User: The target is pleckstrin homology domain-containing family J member 1-like, from Enteropneusta.

Target sequence: MRYNEKELIRLAYQPPEIEGRLLHKQPGSKLREGYRERWCRLRGNFLFYFKTNELGKCNRLEPIGALLMERCRVQHEPRADKPFVFSVAYQDGKHYFVGASDQHCELWVKALRQASFESLRARFLLLQAKLKKLTGSDPLQCEEIQKIQKKHMEREKLLGADS

Starting binder: SIDGFIKLADIIEKLLDELEKSQGKPGSKKEPIEIAKEAREKAIDLIEEIEEELEDPDADDNEEDNQMIDLLENIVDFLDKIIKLLEQ

Folding the sequences together gives this model.
Amino acid sequence: MRYNEKELIRLAYQPPEIEGRLLHKQPGSKLREGYRERWCRLRGNFLFYFKTNELGKCNRLEPIGALLMERCRVQHEPRADKPFVFSVAYQDGKHYFVGASDQHCELWVKALRQASFESLRARFLLLQAKLKKLTGSDPLQCEEIQKIQKKHMEREKLLGADS
Amino acid sequence: SIDGFIKLADIIEKLLDELEKSQGKPGSKKEPIEIAKEAREKAIDLIEEIEEELEDPDADDNEEDNQMIDLLENIVDFLDKIIKLLEQ
């Protein structure tokens, strides 16, 4: 926790990695449906949440709170009582979020998983290894680049994303 | 901050994509060279930011920060080599 309150507020209003409307249930609200509508903004490794206005948008007040995306597990979790749920689990409590669809939840889950320093270090280790392979051969003829091309083609076919 | 690392990772991935697009095409080296130089500059900036944080007399000896500096220095070295290969 290196941020003071003023720095956190300033960070919350910078352009986000992803933002949008979610229902949010904090830990400890067990007996009733404790879901509240929030405008959520992922910025750096913080997920900020704000009250919404009548139109369901951010009311431009200070964030109600923030979750640090460290030492947590983010999961897409279908529940019997609500569809399109994902969770952010800490050692001392679990937050639930409801999105608009399974696809919406998967976008959030992917973004939140990538926001931690641990995730970024793993990403950099992979990128370092790919760059190292390019130094041992012509970068335009590297087998690793050809494998990346093959994986991208297969992913596009599976998604059926033809515009 | 974590934003700088995200941006560097995105630049490196853009480099890999441009190398994929340029594969087998002679004379299409200018775009990957410029992206590699951008990534190199950003990696150096991040190393300097971490080193400035470590100069704080209240800072603990942080093995993770030292490991990140080593990782970024390796990335700079590899980018230098890639730039030289592409400029040939």
């Amino acid at each position: 926790m290196r941020y003071n309150e003023k720095e956190l507020i300033r960070l919350a209003y910078q352009p986000p990695e992803i933002e949008g409307r979610l229902l949010h249930k904090q830990p400890g609200s067990k007996l009733r449906e404790g879901y509240r509508e929030r405008w959520c903004r992922l910025r750096g490794n913080f997920l900020f949440y704000f009250k919404t206005n009548e139109l369901g948008k951010c009311n431009r007040l200070e964030p109600i709170g923030a979750l640090l995306m460290e030492r947590c597990r983010v999961q897409h979790e279908p529940r019997a009582d609500k569809p399109f749920v994902f969770s952010v689990a800490y050692q001392d409590g679990k937050h639930y979020f409801v999105g608009a669809s399974d696809q919406h939840c998967e976008l959030w889950v992917k973004a939140l998983r990538q926001a931690s320093f641990e995730s970024l270090r793993a990403r950099f280790l992979l990128l370092q290894a790919k760059l190292k392979k390019l130094t041992g051969s012509d970068p335009l003829q590297c087998e690793e680049i050809q494998k990346i091309q093959k994986k991208h083609m297969e992913r596009e076919k599976l998604l059926g994303a033809d515009s | 901050s974590i934003d700088g690392f995200i941006k560097l990772a995105d630049i490196i991935e853009k480099l890999l994509d441009e190398l994929e697009k340029s594969q087998g095409k002679p004379g299409s080296k200018k775009e990957p060279i410029e992206i590699a130089k951008e990534a190199r500059e950003k990696a150096i900036d991040l190393i300097e930011e971490i080193e400035e944080e470590l100069e704080d007399p209240d800072a603990d000896d942080n093995e993770e920060d030292n490991q990140m500096i080593d990782l970024l220095e390796n990335i700079v070295d590899f980018l230098d080599k890639i730039i030289k290969l592409l400029e040939q």

All structures and binding effects here are computed predictions, untested by experiment. As a first step, do the binder changes I6E and A9L strengthen its hold on the target?

Advisor: Yes, predicted binding strengthens, and both are kept. On the binder's first helix, Ile6 touches only target Leu120, while Glu6 adds a salt bridge to target Arg123 and a hydrogen bond to the backbone of target Arg71. Leu9 keeps alanine's contacts with target Arg123 and Phe124 and also reaches Leu120 and Leu127. Charge pairing and fuller packing may both help, but the binder also shifts, and neither change is tested alone.

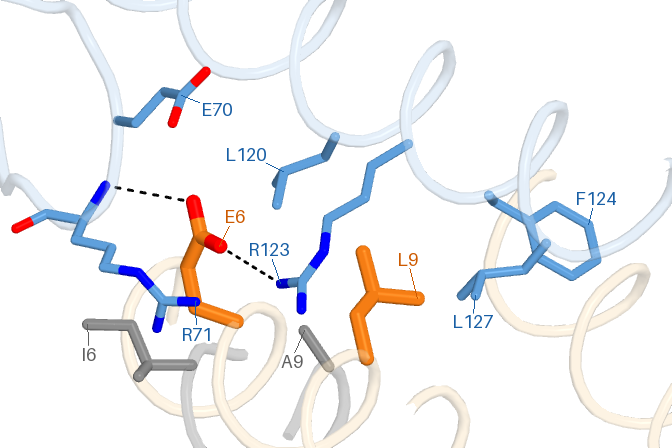
I6E and A9L near target Arg71, Arg123 and Phe124, with old side chains gray, new ones orange and target residues blue. Only one of the repeated predictions is pictured each time, with dashes for its possible hydrogen bonds; only those that persist from model to model count as bonds in the text.

User: What happens to binding when the binder carries F78V and E87K?

Advisor: It probably deteriorates, so both are dropped. On the binder's third helix, Phe78 lies against target Phe124, Gln128 and Leu131, whereas valine meets only target Leu131 and Lys132. Binder position 87 makes no lasting contact either way, so the missing ring is the likelier cause.

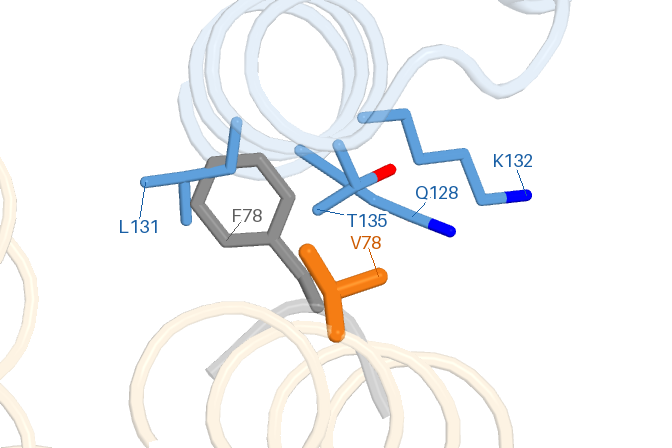
F78V beside target Gln128, Leu131 and Lys132.

User: Do L19V and F78M disrupt association with the target?

Advisor: Yes, predicted association weakens, and neither stays. Binder position 19 touches target Leu134 before and after, but Met78, like valine, loses target Phe124 and Gln128, and the pose moves. This again suggests that the patch prefers an aromatic ring.

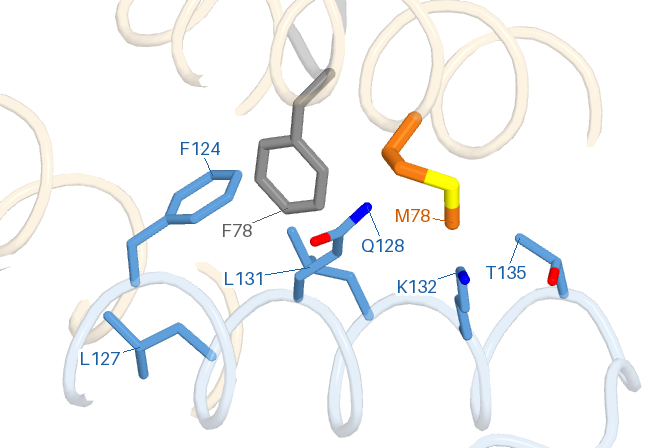
F78M among target Phe124, Gln128 and Leu131.

User: Is D10Q with I75F a downgrade from the best design so far?

Advisor: Yes, a predicted downgrade, so it is set aside. Neutral Gln10 gives up the binder's Asp10 salt bridges to target Arg71 and Arg123. Phe75 keeps isoleucine's contact with target Phe124 and adds Gln128. Lost charge pairing may outweigh that addition, though the larger ring could also be responsible.

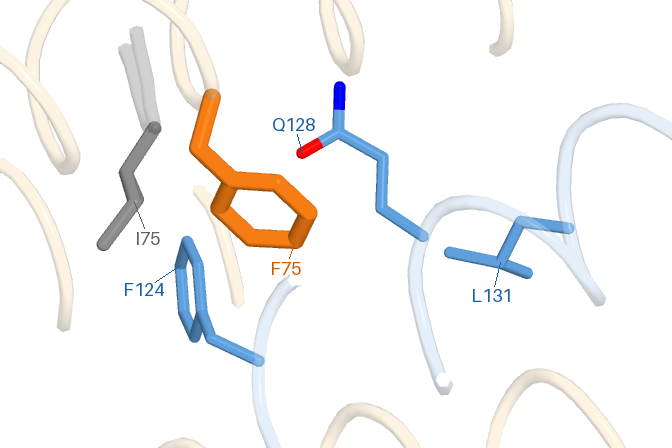
I75F near target Phe124 and Gln128.

User: Does E20M strengthen the binder's hold?

Advisor: No, modelled binding stays roughly where it is, and the binder keeps Glu20. Both side chains rest against target Leu134, so the more hydrophobic methionine seems to add little.

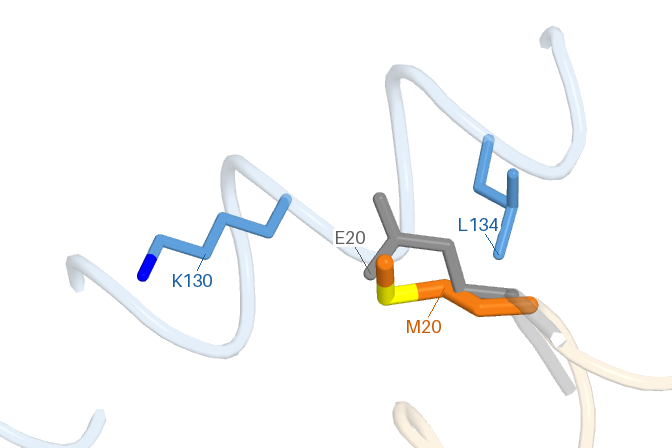
E20M beside target Lys130 and Leu134.

User: What happens with E20G?

Advisor: Binding probably stays level, and Glu20 again remains. Glycine has no side chain and only grazes target Leu134, suggesting that this contact contributes little.

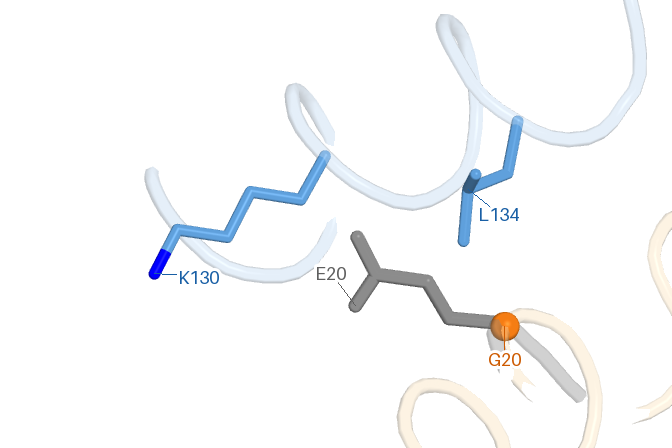
E20G near target Lys130 and Leu134.

User: Does E13L disrupt association?

Advisor: Yes, severely in the prediction, and it is rejected. Binder Glu13 forms a salt bridge with target Arg123 and leans on Leu127. The variant cannot be placed reliably, so its contacts are unknown, but leucine cannot supply the charge that seems to matter here.

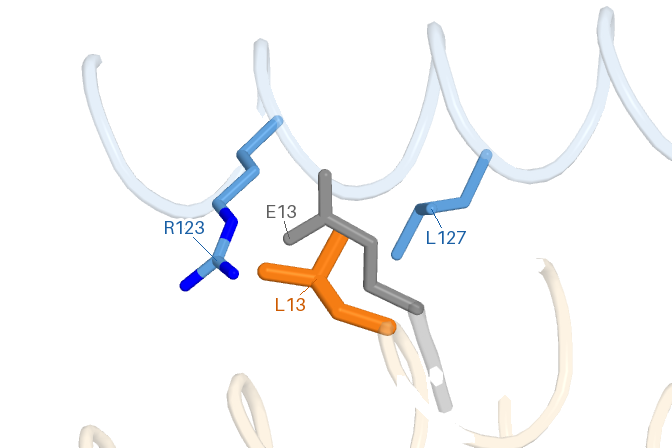
E13L overlaid on the earlier pose, with target Arg123 and Leu127.

User: Should D10Y with E13Y count as a downgrade?

Advisor: Yes, a large predicted one, and both are discarded. No dependable binding arrangement emerges. The tyrosines replace two acids that pair with target Arg123, one also with Arg71, so lost charge is a plausible cause, perhaps alongside added bulk.

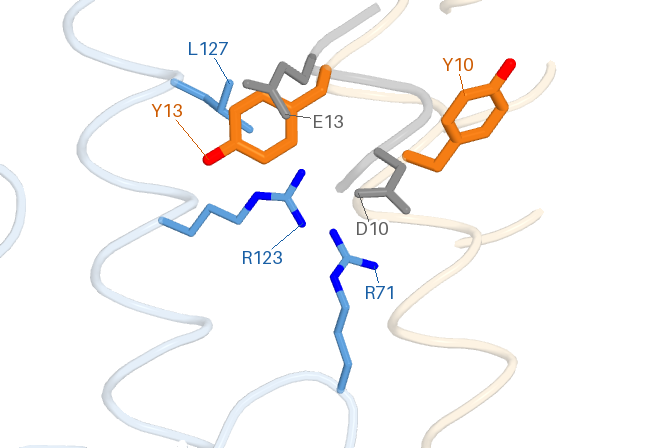
D10Y and E13Y overlaid on the earlier pose, with target Arg71, Arg123 and Leu127.

User: Do E6R and E13D tighten the hold?

Advisor: No, computed binding gets much weaker, so neither is kept. The binder shifts, and its Arg6 pairs with target Glu17, abandoning glutamate's links to target Arg71 and Arg123. Binder Asp13 still touches target Leu127 but loses the Arg123 bridge. Reversed charge and a shorter acid could each contribute.

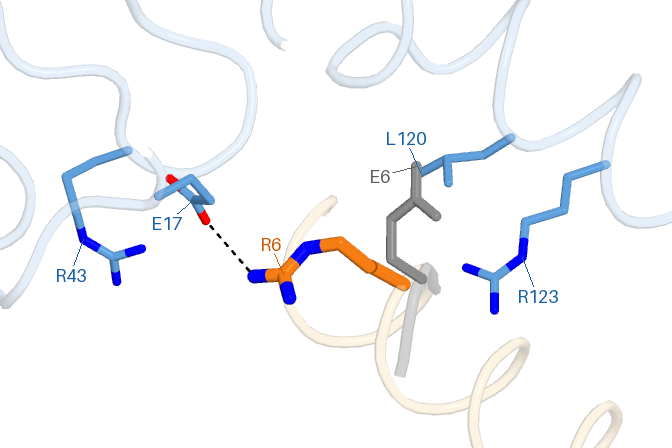
E6R with target Glu17, Leu120 and Arg123.

User: What happens to binding with F5I?

Advisor: It probably improves, and Ile5 joins the best design so far. Both residues touch target Leu120, so the local contacts do not explain the gain. Elsewhere, binder Asp3 gains a salt bridge to target Arg73, while binder Glu6 loses its bridge to target Arg123.

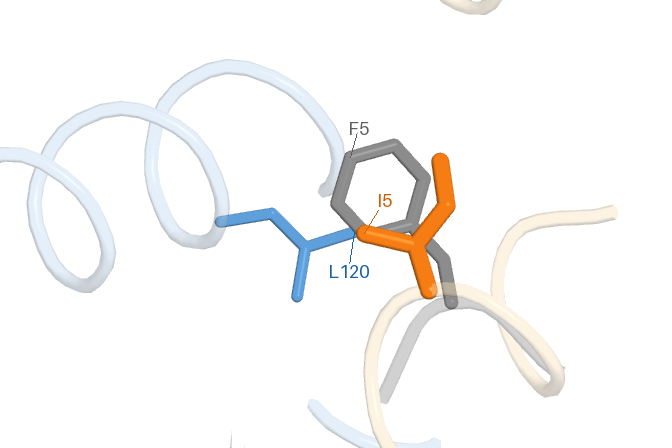
F5I beside target Leu120.

User: Do K42M and L85A disrupt association?

Advisor: No, predicted association is essentially unaffected, and neither is adopted. Position 42, on the binder's second helix, has no stable target contact with either residue. Ala85 loses leucine's contact with target Thr135, which appears dispensable.

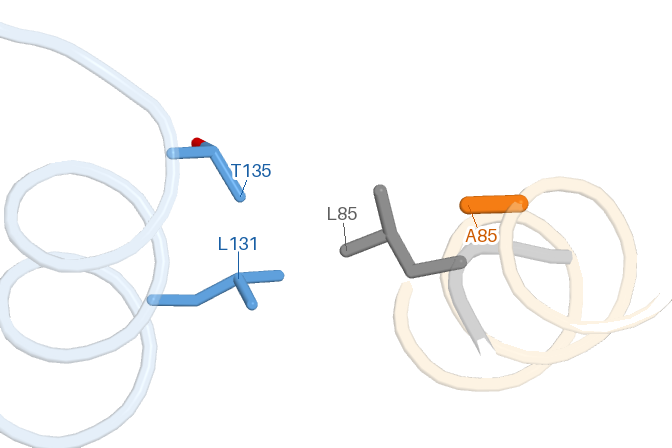
L85A near target Leu131 and Thr135.

User: Is the step combining E6I and L71Q a downgrade?

Advisor: Yes, a steep predicted downgrade, so both are dropped. The variant has no trustworthy pose. Isoleucine cannot make the side-chain hydrogen bond from binder Glu6 to target Arg71, and polar glutamine replaces a leucine nestled against target Phe117 and Phe124. Either loss could matter.

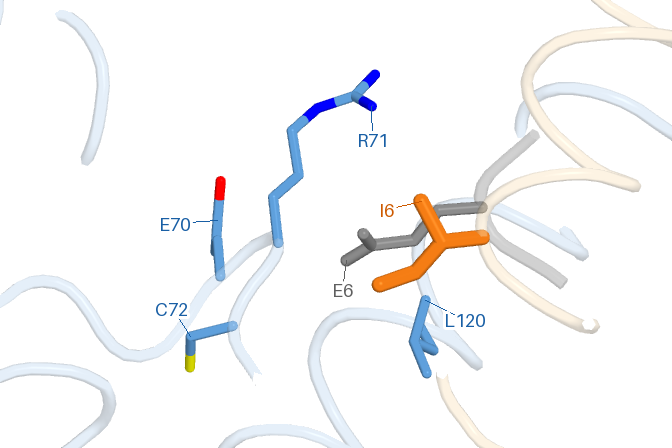
E6I beside target Arg71 and Leu120.

User: Do L9K and M68Y strengthen binding?

Advisor: No, it is expected to weaken greatly, and neither stays. The variant's placement is uncertain. Lysine brings a positive charge where binder Leu9 sits among target Leu120, Phe124 and Leu127, beside Arg123, which looks unfavorable. Tyrosine might also disturb binder Met68's fit against target Phe117.

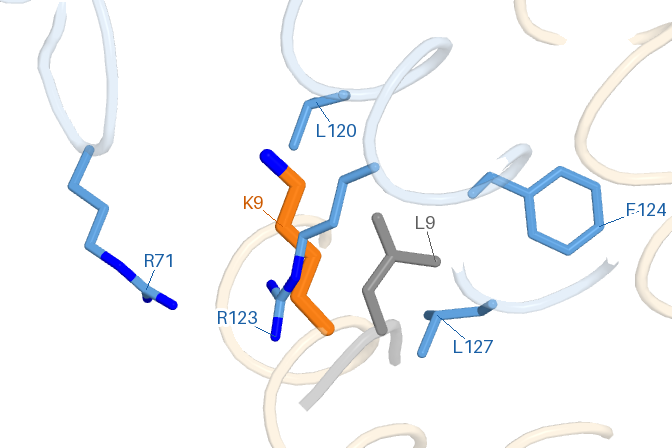
L9K overlaid on the earlier pose, with target Leu120, Arg123, Phe124 and Leu127.

User: What happens when the binder carries D65F and Q67I?

Advisor: Binding probably deteriorates, so the pair is left behind. Binder position 65 makes no persistent contact either way, and position 67 still touches target Phe117. These contacts offer no clear explanation, though binder Leu9 loses target Leu120 and binder Leu71 loses target Phe117.

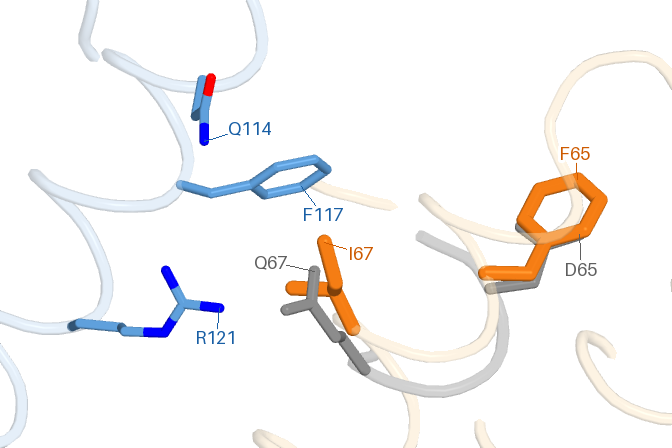
D65F and Q67I with target Gln114, Phe117 and Arg121.

User: Does D17Q disrupt association?

Advisor: No, modelled association holds about steady, and the binder keeps Asp17. Glutamine trades a salt bridge with target Lys130 for a glancing touch. That bridge may be minor, or offset by a new one between binder Glu64 and target Arg113.

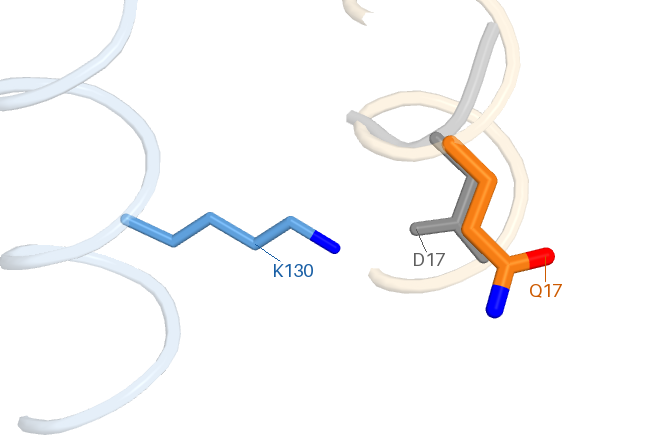
D17Q beside target Lys130.

User: Should E20H with L85K be considered a downgrade?

Advisor: No, it is predicted to be a lateral move, and is not carried forward. Binder His20 keeps target Leu134 but loses the Lys130 salt bridge, while binder Lys85 lets go of target Thr135. Both positions again look tolerant.

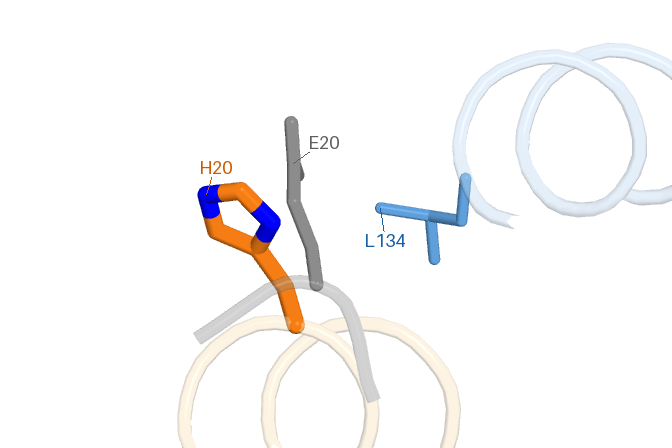
E20H next to target Leu134.

User: Do Q67Y and I75L strengthen the hold?

Advisor: No, predicted binding falls sharply, and both are rejected. Binder position 67 moves from target Phe117 to Arg121, while position 75 stays on target Phe124. The pose shifts, and binder Leu71 also leaves target Phe117. Bulky tyrosine may displace the helix, but its effect is not isolated.

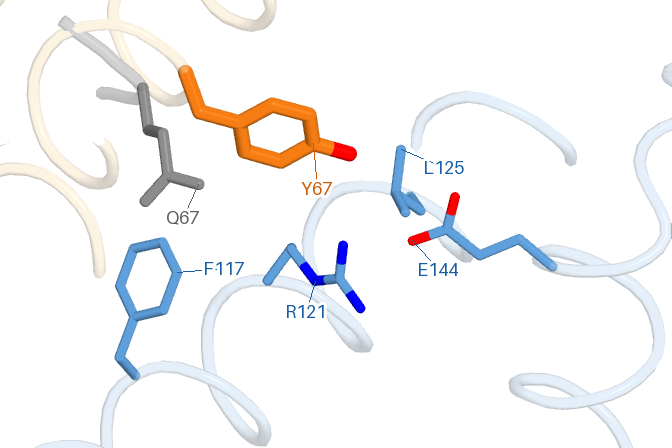
Q67Y with target Phe117, Arg121 and Leu125.

User: What happens with D61E and E64L?

Advisor: Binding probably improves, and both are kept. Binder Glu64 only brushes target Arg113, whereas leucine settles against both Arg113 and Phe117, plausibly extending the third helix's hydrophobic face. Binder position 61 has no consistent contact either way, although a contribution cannot be excluded. Binder Glu6 also gains a salt bridge to target Arg71, while binder Asp3 loses its bridge to target Arg73.

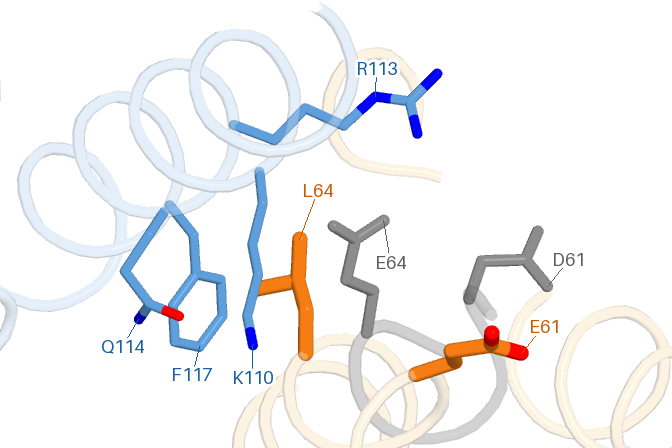
D61E and E64L with target Lys110, Arg113 and Phe117.

User: Which design is best overall, and what does this target want?

Advisor: The best carries F5I, I6E, A9L, D61E and E64L, and is predicted to bind far better than the start, with a confidently modelled interface.

Final binder: SIDGIEKLLDIIEKLLDELEKSQGKPGSKKEPIEIAKEAREKAIDLIEEIEEELEDPDADENELDNQMIDLLENIVDFLDKIIKLLEQ

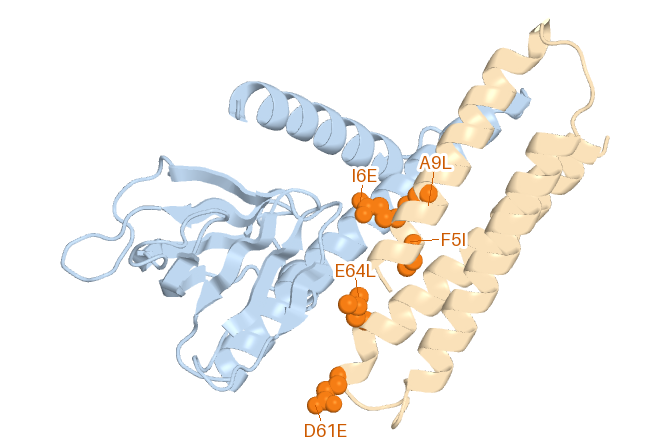
The final complex, with the target pale blue, the binder pale orange and side chains that differ from the start as orange spheres.

The predictions favor two binder helices covering the target's hydrophobic stripe of Phe117, Leu120, Phe124, Leu127 and Leu131, with acids alongside for target Arg71 and Arg123. On the binder's first helix, that means isoleucine at 5 and leucine at 9, bordered by Glu6, Asp10 and Glu13. On its third, it means nonpolar side chains at 64, 68, 71 and 75, glutamine at 67 and an aromatic ring at 78. Only Ile5 and Glu13 are supported by single changes; the other preferences are inferred from pairs. Binder positions 17, 20 and 85 tolerate the replacements tried.

The predictions argue against removing the binder's acids at 6, 10 and 13, putting charged or polar residues at 9 or 71, or giving up the ring at 78.